# Varying a minibinder against a NUDIX domain protein

The binder covers a broad surface of a NUDIX domain-containing protein from Streptosporangiales, where strands and loops expose hydrophobic side chains among several arginines. Its 92 residues form a long N-terminal loop followed by helices.

Target sequence: MPVAVIERRPGSSNVGFVNVTPIWRPTARILVADPRQRVLLFSARESDGERWWFTPGGGVHPGETVRAAAVRELFEETGFAATETALGPVVATSMSRWRAAEEGKLFLGVHSFFFLRVPGTAIDTDGQQDLERSMITGHRWWTVRELRTATERVAPSGLAGLVERLLRGDIPASPVRLARRR

Starting binder: MSFDDFFFFFEDEDEEDFTPLEKKLYKILTNDLKAEDITWDDIFDLFAKALDPEELRSRIKDLEKRKDTDDNPEELQRRINRLKEILKEKEK

Predicted complex (target, then binder):
């Protein structure tokens, strides 16, 4: 009988990922800043009851560019209209994996982030699809300080430092890779 | 935003949790390539061509199993067909 303590590591779910090829899911995300130097996040509740905050955005459609998807998702979720040019360059990327509730649906997400300043805080959620309306529990405009001290889960990791840089007008020459340890 | 998108923020983002292939695919997307200005179809091809034949066969098999439950089975079949084309070219 082994005497070693068997401990489940928090946040680790790698066992299932090694055995299943993930579905690739590129997404377009938008860091939307208001005139008061805050960024917009939506919240949703996972099936286990945890609440999560995340940027506007979503999956890229077939035949669509990531930039076109960003414009489309921004309008659908917030009502903000932007041109592809107004989004500027991709400022950050991240990668995440997730498993749907049913076995065998493993996704690998590669996320591209744009940065956009908007003139106000009024959003229009009428363009959200019915599923989004049932899953999204709210929205909030977050300061850098709030992002840095958040006790709730915020995706992606590393958002506070990136947003602080962008709000100063410091646009990266190449996209920043967002990772938990950076 | 689709149903599948609501689950992606529940998983790990640590580089140590990703396989060597996943890190390779991430580098392809984030290399000097301006991925925001090419289509998802072009990105898919870049990722698929980075797989060896055994990885392609495994991916095709996995995707075939998912057709009956996928929300967009026509798109899934199109992806499967493209992987089979790439596999055939690699085995010439």
């Amino acid at each position: 009988m082994p005497v070693a303590v068997i401990e489940r590591r928090p946040g680790s779910s790698n066992v299932g990922f090694v055995n299943v090829t993930p579905i690739w899911r590129p997404t377009a995300r938008i860091l939307v800043a208001d005139p008061r130097q805050r960024v917009l996040l939506f919240s949703a509740r996972e099936s286990d009851g945890e609440r999560w905050w995340f940027t506007p955005g979503g999956g890229v459609h077939p035949g669509e560019t990531v930039r076109a998807a960003a414009v489309r998702e921004l309008f659908e979720e917030t009502g903000f209209a932007a041109t592809e040019t107004a989004l500027g360059p991709v400022v950050a990327t991240s990668m995440s994996r997730w498993r749907a509730a049913e076995e065998g649906k493993l996704f690998l997400g590669v996320h591209s982030f744009f940065f956009l300043r908007v003139p106000g805080t009024a959003i229009d959620t009428d363009g959200q699809q019915d599923l989004e309306r049932s899953m999204i529990t709210g929205h909030r405009w977050w300061t850098v300080r709030e992002l840095r001290t958040a006790t709730e889960r915020v995706a992606p990791s590393g958002l506070a430092g990136l947003v602080e840089r962008l709000l100063r007008g410091d646009i990266p020459a190449s996209p920043v890779r967002l990772a938990r340890r950076r | 935003m689709s149903f599948d998108d609501f689950f992606f923020f529940f998983e790990d983002e640590d580089e140590e949790d990703f396989t060597p292939l996943e890190k390779k695919l991430y580098k392809i997307l984030t290399n000097d390539l301006k991925a925001e200005d090419i289509t998802w179809d072009d990105i898919f091809d870049l990722f698929a061509k980075a797989l060896d034949p055994e990885e392609l066969r495994s991916r095709i098999k996995d995707l075939e199993k998912r057709k009956d439950t996928d929300d967009n089975p026509e798109e899934l079949q199109r992806r499967i067909n493209r992987l089979k084309e790439i596999l055939k070219e690699k085995e010439k």

All structures and shifts in binding here are computed, and none has been measured. Changes always refer to binder residues.

## 1. D4H + F18I + E36Y

The predicted binding outlook for D4H + F18I + E36Y is strongly negative. Originally, binder loop residues D4 and E36 form salt bridges with target R25 and R67, while binder F18 rests against target M95 and L108. The variant cannot be placed reliably, so lost charge pairing is only a possible cause.

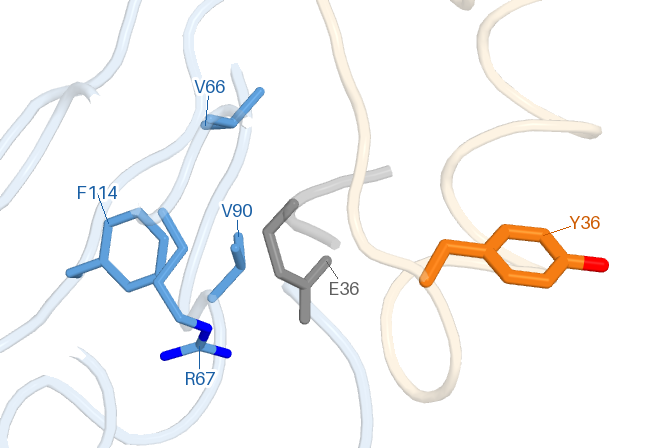
E36Y overlaid on the earlier pose near target V66, R67 and V90, with the old side chain gray, the new orange and the target blue. The close-ups each come from a single predicted structure, whose polar contacts are dashed; the discussion ignores those that don't recur across predictions.

## 2. D5W + E22V

After D5W + E22V, the binder is predicted to bind far more loosely. Its loop D5 and first-helix E22 pair with target R25 and R97, respectively. Neither hydrophobic replacement can form a salt bridge, which may explain why no dependable arrangement emerges.

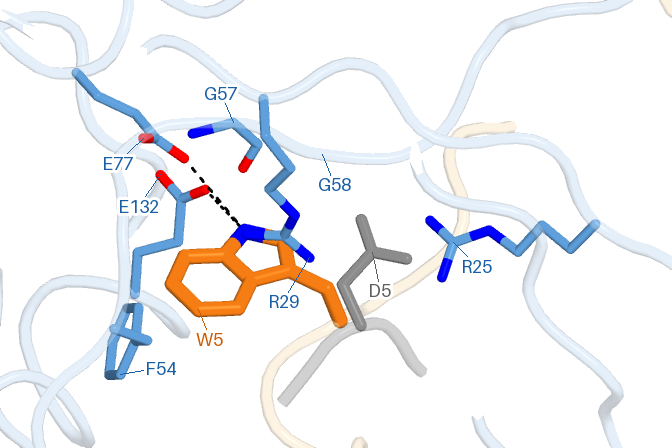
D5W beside target R25, F54 and E132.

## 3. F10V + Y26E + F47M

Following F10V + Y26E + F47M, the target is expected to be bound about as well as before. The pose moves, and loop valine gives up contact with target E46 and W52. In helix 1, glutamate trades hydrogen bonds to target T93 for a possibly compensating salt bridge with R177. Methionine in helix 2 still covers target W24. The starting design stays.

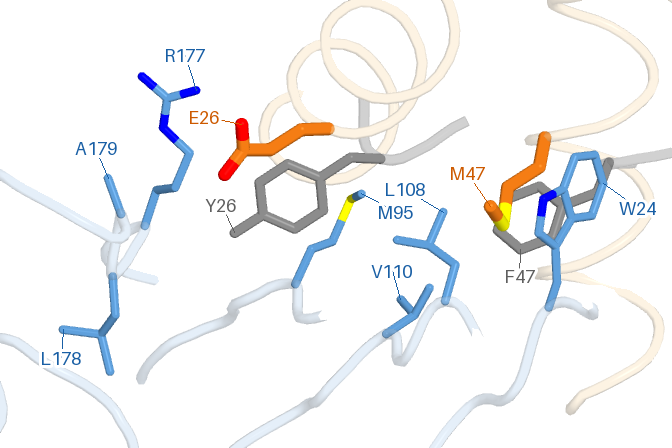
Y26E and F47M near target W24, M95 and R177.

## 4. E13D + D14N + T30H + K65E

The computed verdict on E13D + D14N + T30H + K65E is a gain. In the binder's loop, D13 keeps hydrogen bonding to target S157 and pairs with target R180, which binder N14 only grazes. First-helix H30 hydrogen bonds to target T93 and the P175 backbone, plausibly because it reaches farther than threonine. Binder position 65 makes no lasting contact. All four changes carry forward.

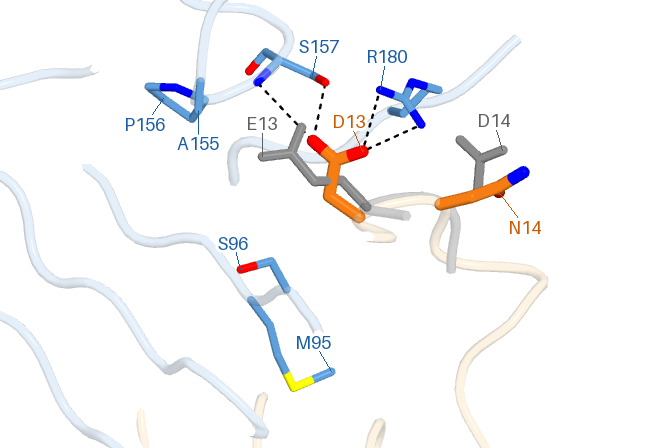
E13D and D14N near target S96, S157 and R180.

## 5. F7M + F9Y + E22K

Modelled with the target, F7M + F9Y + E22K appears a much weaker binder. Beforehand, the two loop phenylalanines touch target M135, S47 and A101; afterward, the placement is uncertain. Lysine puts a positive charge where glutamate paired with target R97, so repulsion may contribute.

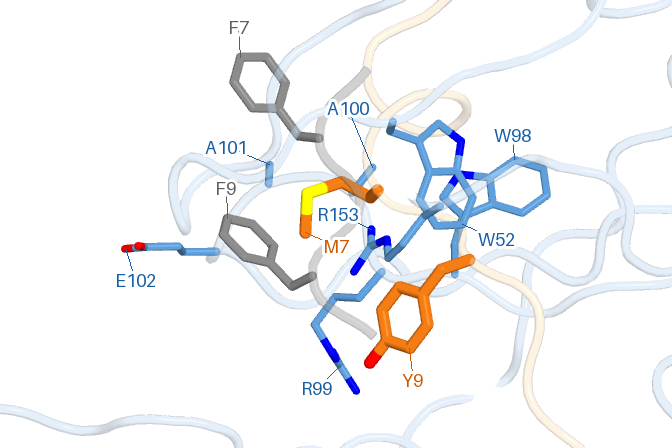
F9Y and F7M overlaid on the earlier pose near target W98, R99 and A101.

## 6. F7Y + E11K + E15R

For F7Y + E11K + E15R, the predicted outlook is negative. In a shifted pose, tyrosine leaves target M135 for A100 and A101, and lysine loses a hydrogen bond to target S96. Binder R15 gives up salt bridges to target R177 and R181 and approaches R153. Positive loop residues seem ill suited to these arginines.

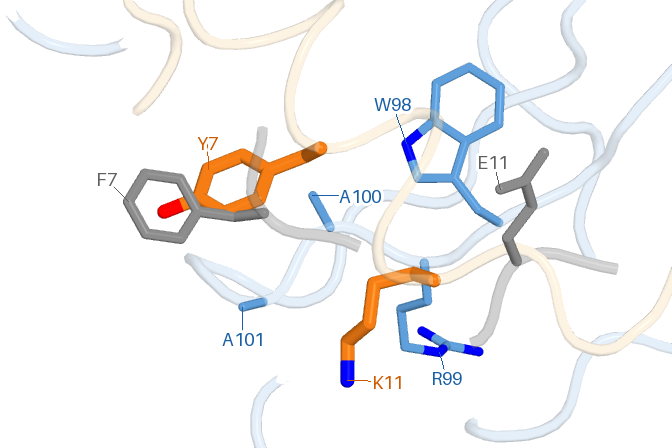
E11K and F7Y near target W98 to A101, with the old binder overlaid on the new pose.

## 7. N14Q + F18I + W40Y + E75L

After N14Q + F18I + W40Y + E75L, predicted binding is far looser. The binder shifts, and its I18 loses the ring's packing against target M95 and R97, a possible cause. Binder Y40 in helix 2 loses target W24, leucine in helix 4 only brushes target P62, and glutamine reaches target R181.

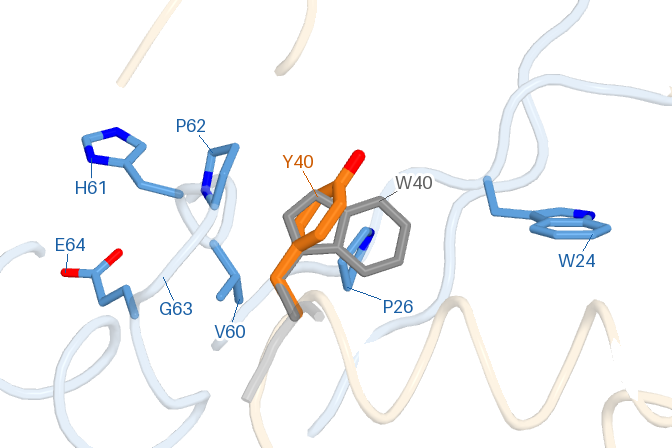
W40Y among target W24, P26, H61 and P62.

## 8. F18Y + E36D

Following F18Y + E36D, the target is expected to be bound less well than by the best design so far. Tyrosine adds a hydrogen bond to the target M95 backbone, while either acid at binder position 36 scarcely reaches target R67. The pose moves and loop hydrogen bonds to target S96 and R97 disappear, perhaps outweighing the addition.

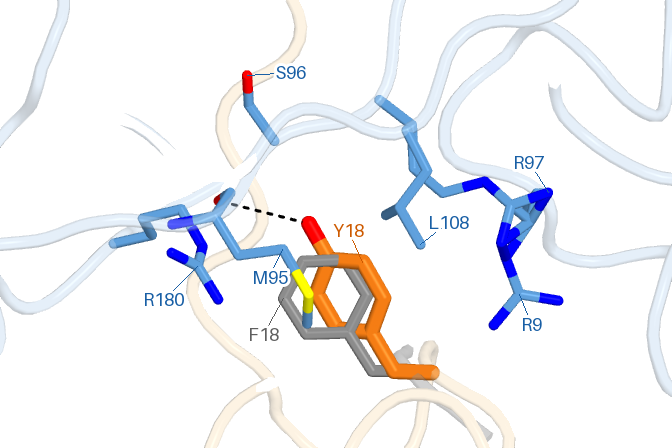
F18Y near target M95, R97 and R180.

## 9. K27D + W40Y + E75Q

K27D + W40Y + E75Q comes out as a predicted gain. In helix 1, aspartate replaces an unengaged lysine and forms a salt bridge with target R177. Tyrosine again loses target W24 but keeps its backbone bond to target E64, and glutamine only skims target P62. The new charge pair is a plausible contributor, though it is not isolated. All three changes carry forward.

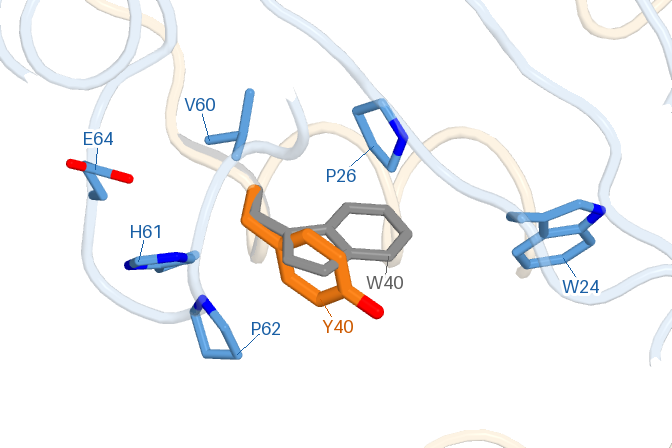
W40Y beside target P26, V60, H61 and E64.

## 10. E22W + H30V + A35V

In the modelled complex, E22W + H30V + A35V looks much weaker. Helix 1 loses its salt bridge to target R97 and its hydrogen bonds to target T93 and P175, and the binder shifts. New hydrophobic contacts, tryptophan with target P22 and binder V35 with target V90, apparently cannot replace them.

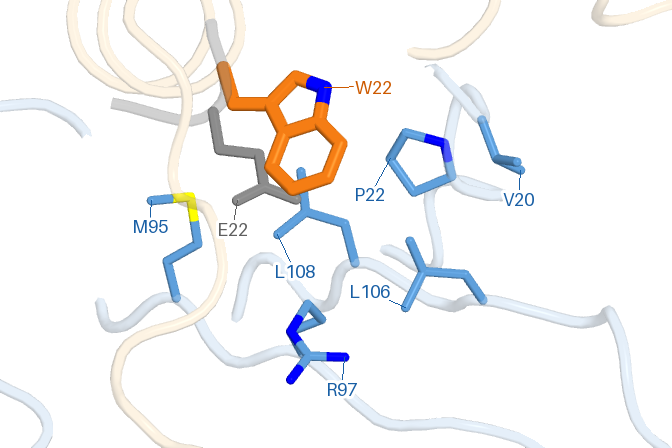
E22W near target P22, R97 and L108.

## 11. F9E + T19V + E22Y

The computed outlook for F9E + T19V + E22Y is strongly negative. As the pose changes, binder position 9 loses its packing and its backbone bond to target R99. Tyrosine, like tryptophan before it, reaches target P22 but forfeits the R97 salt bridge, suggesting that bulk cannot substitute for charge. Binder position 19 remains unengaged.

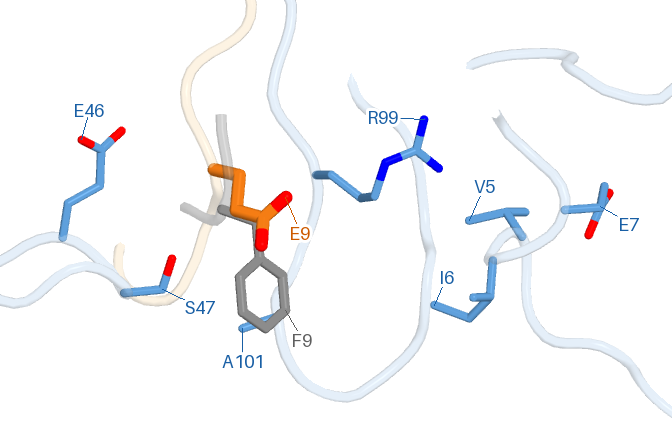
F9E near target S47, R99 and A101.

## 12. E16G + T39R

After E16G + T39R, the binder is expected to hold far more loosely. Arginine keeps threonine's contact with target T65 but loses E64. Binder position 16 has no stable contact either way, yet nearby D12 loses its bonds to target R97. Glycine may make this loop too flexible.

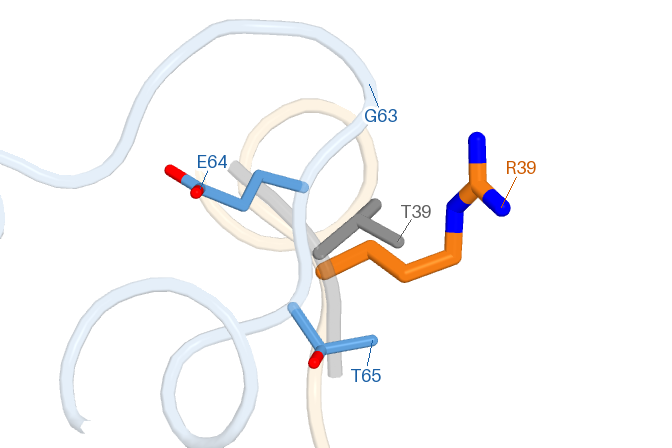
T39R beside target G63, E64 and T65.

## 13. A35L + F47L

Following A35L + F47L, predicted binding is worse than for the best design so far. The loop leucine hardly reaches target V66, while the second-helix leucine keeps target W24 but loses V110. Leucine may lack the reach of phenylalanine or methionine there.

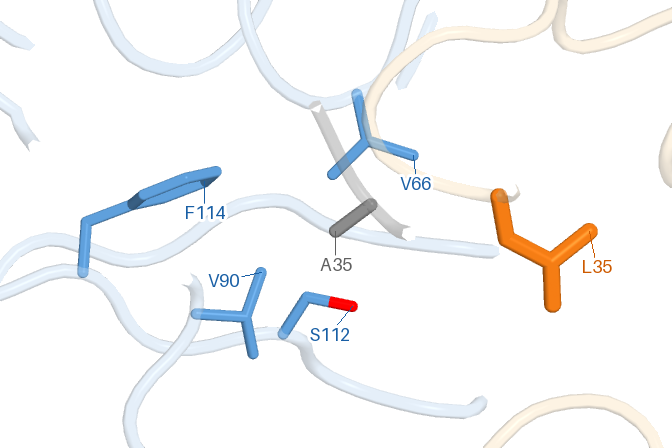
A35L near target V66, V90 and F114.

## 14. E16R + D27S + H30F + R59A

The computed verdict on E16R + D27S + H30F + R59A is a large loss. These changes remove the first-helix side chains that bond to target R177, T93 and P175, along with the third-helix arginine lying against target T21 and W24. Without a trustworthy pose, their effects remain unclear.

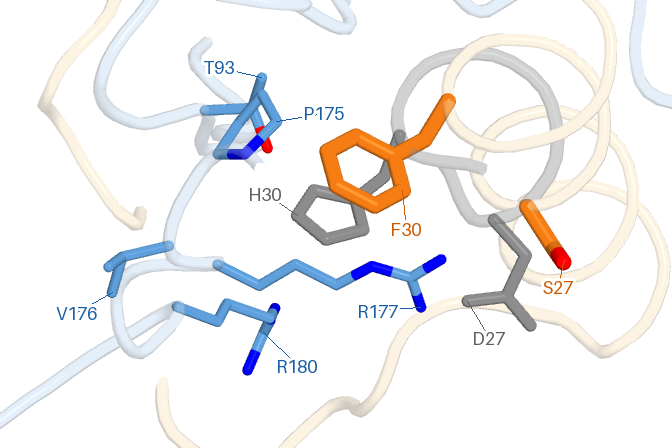
H30F and D27S near target T93, P175 and R177.

## 15. F8Q + L29F

Modelled in complex, F8Q + L29F seems a stronger binder. Loop glutamine gives up packing against target W52 and W98, but its backbone pairs with that of target R99. In helix 1, phenylalanine keeps target V110 and adds T93 and H111. Either the rearranged loop or the larger ring could account for this. Both changes carry forward.

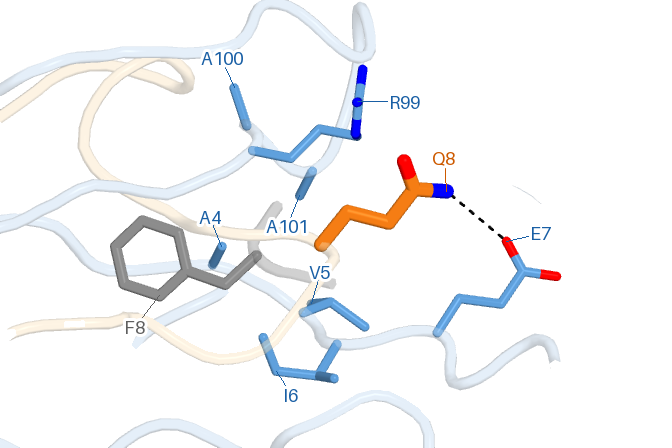
F8Q beside target R99, A100 and A101.

## 16. F9H + F29P + K34W + R59L

For F9H + F29P + K34W + R59L, the predicted outlook is strongly negative. Beforehand, binder F9, F29 and R59 touch target R99, V110 and W24, respectively, while binder K34 is free. No reliable placement results. Proline may disrupt helix 1, and leucine cannot reproduce arginine's hydrogen bond to the target P22 backbone.

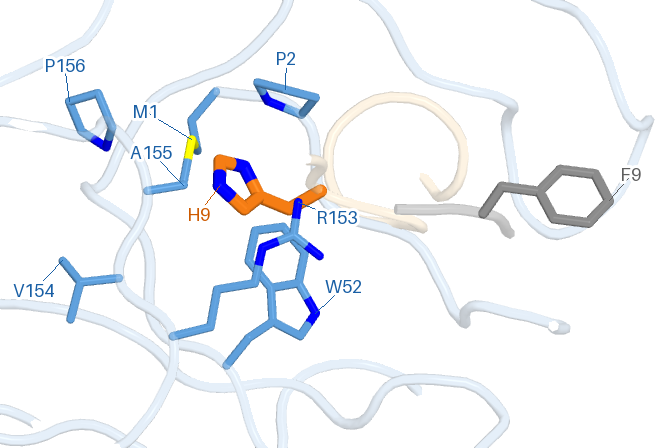
F9H overlaid on the earlier pose near target W52, R153 and A155.

## What this target wants from a binder

The best design is variant 15, predicted to bind far better than the start. It carries F8Q + E13D + D14N + K27D + L29F + T30H + W40Y + K65E + E75Q.

Final binder: MSFDDFFQFFEDDNEEDFTPLEKKLYDIFHNDLKAEDITYDDIFDLFAKALDPEELRSRIKDLEERKDTDDNPEQLQRRINRLKEILKEKEK

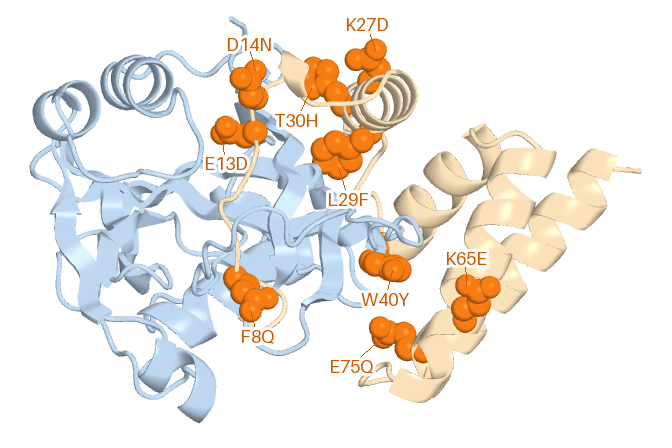
The final complex, with the target pale blue, the binder pale orange and changed side chains as orange spheres.

The predictions favor acids facing the target's arginines: binder D4 and D5 at target R25, D12 and E22 at target R97, E15 at target R181, and D27 at target R177. They also favor a loop whose backbone pairs with target R97, R99 and A101, with binder D13 hydrogen bonding to target S157.

Rings supply much of the modelled packing. Binder F18, Y26, F29 and H30 cover the region around target T93, M95 and V110, although glutamate appears tolerated at binder position 26. Binder F44, F47 and R59 surround target W24, and binder Y40 lies against target P26 and H61.

The predictions disfavor replacing binder E22, F18, H30 or R59, and putting positive charge or glycine into the acidic loop. Every variant combines changes, so these preferences for individual positions remain inferences.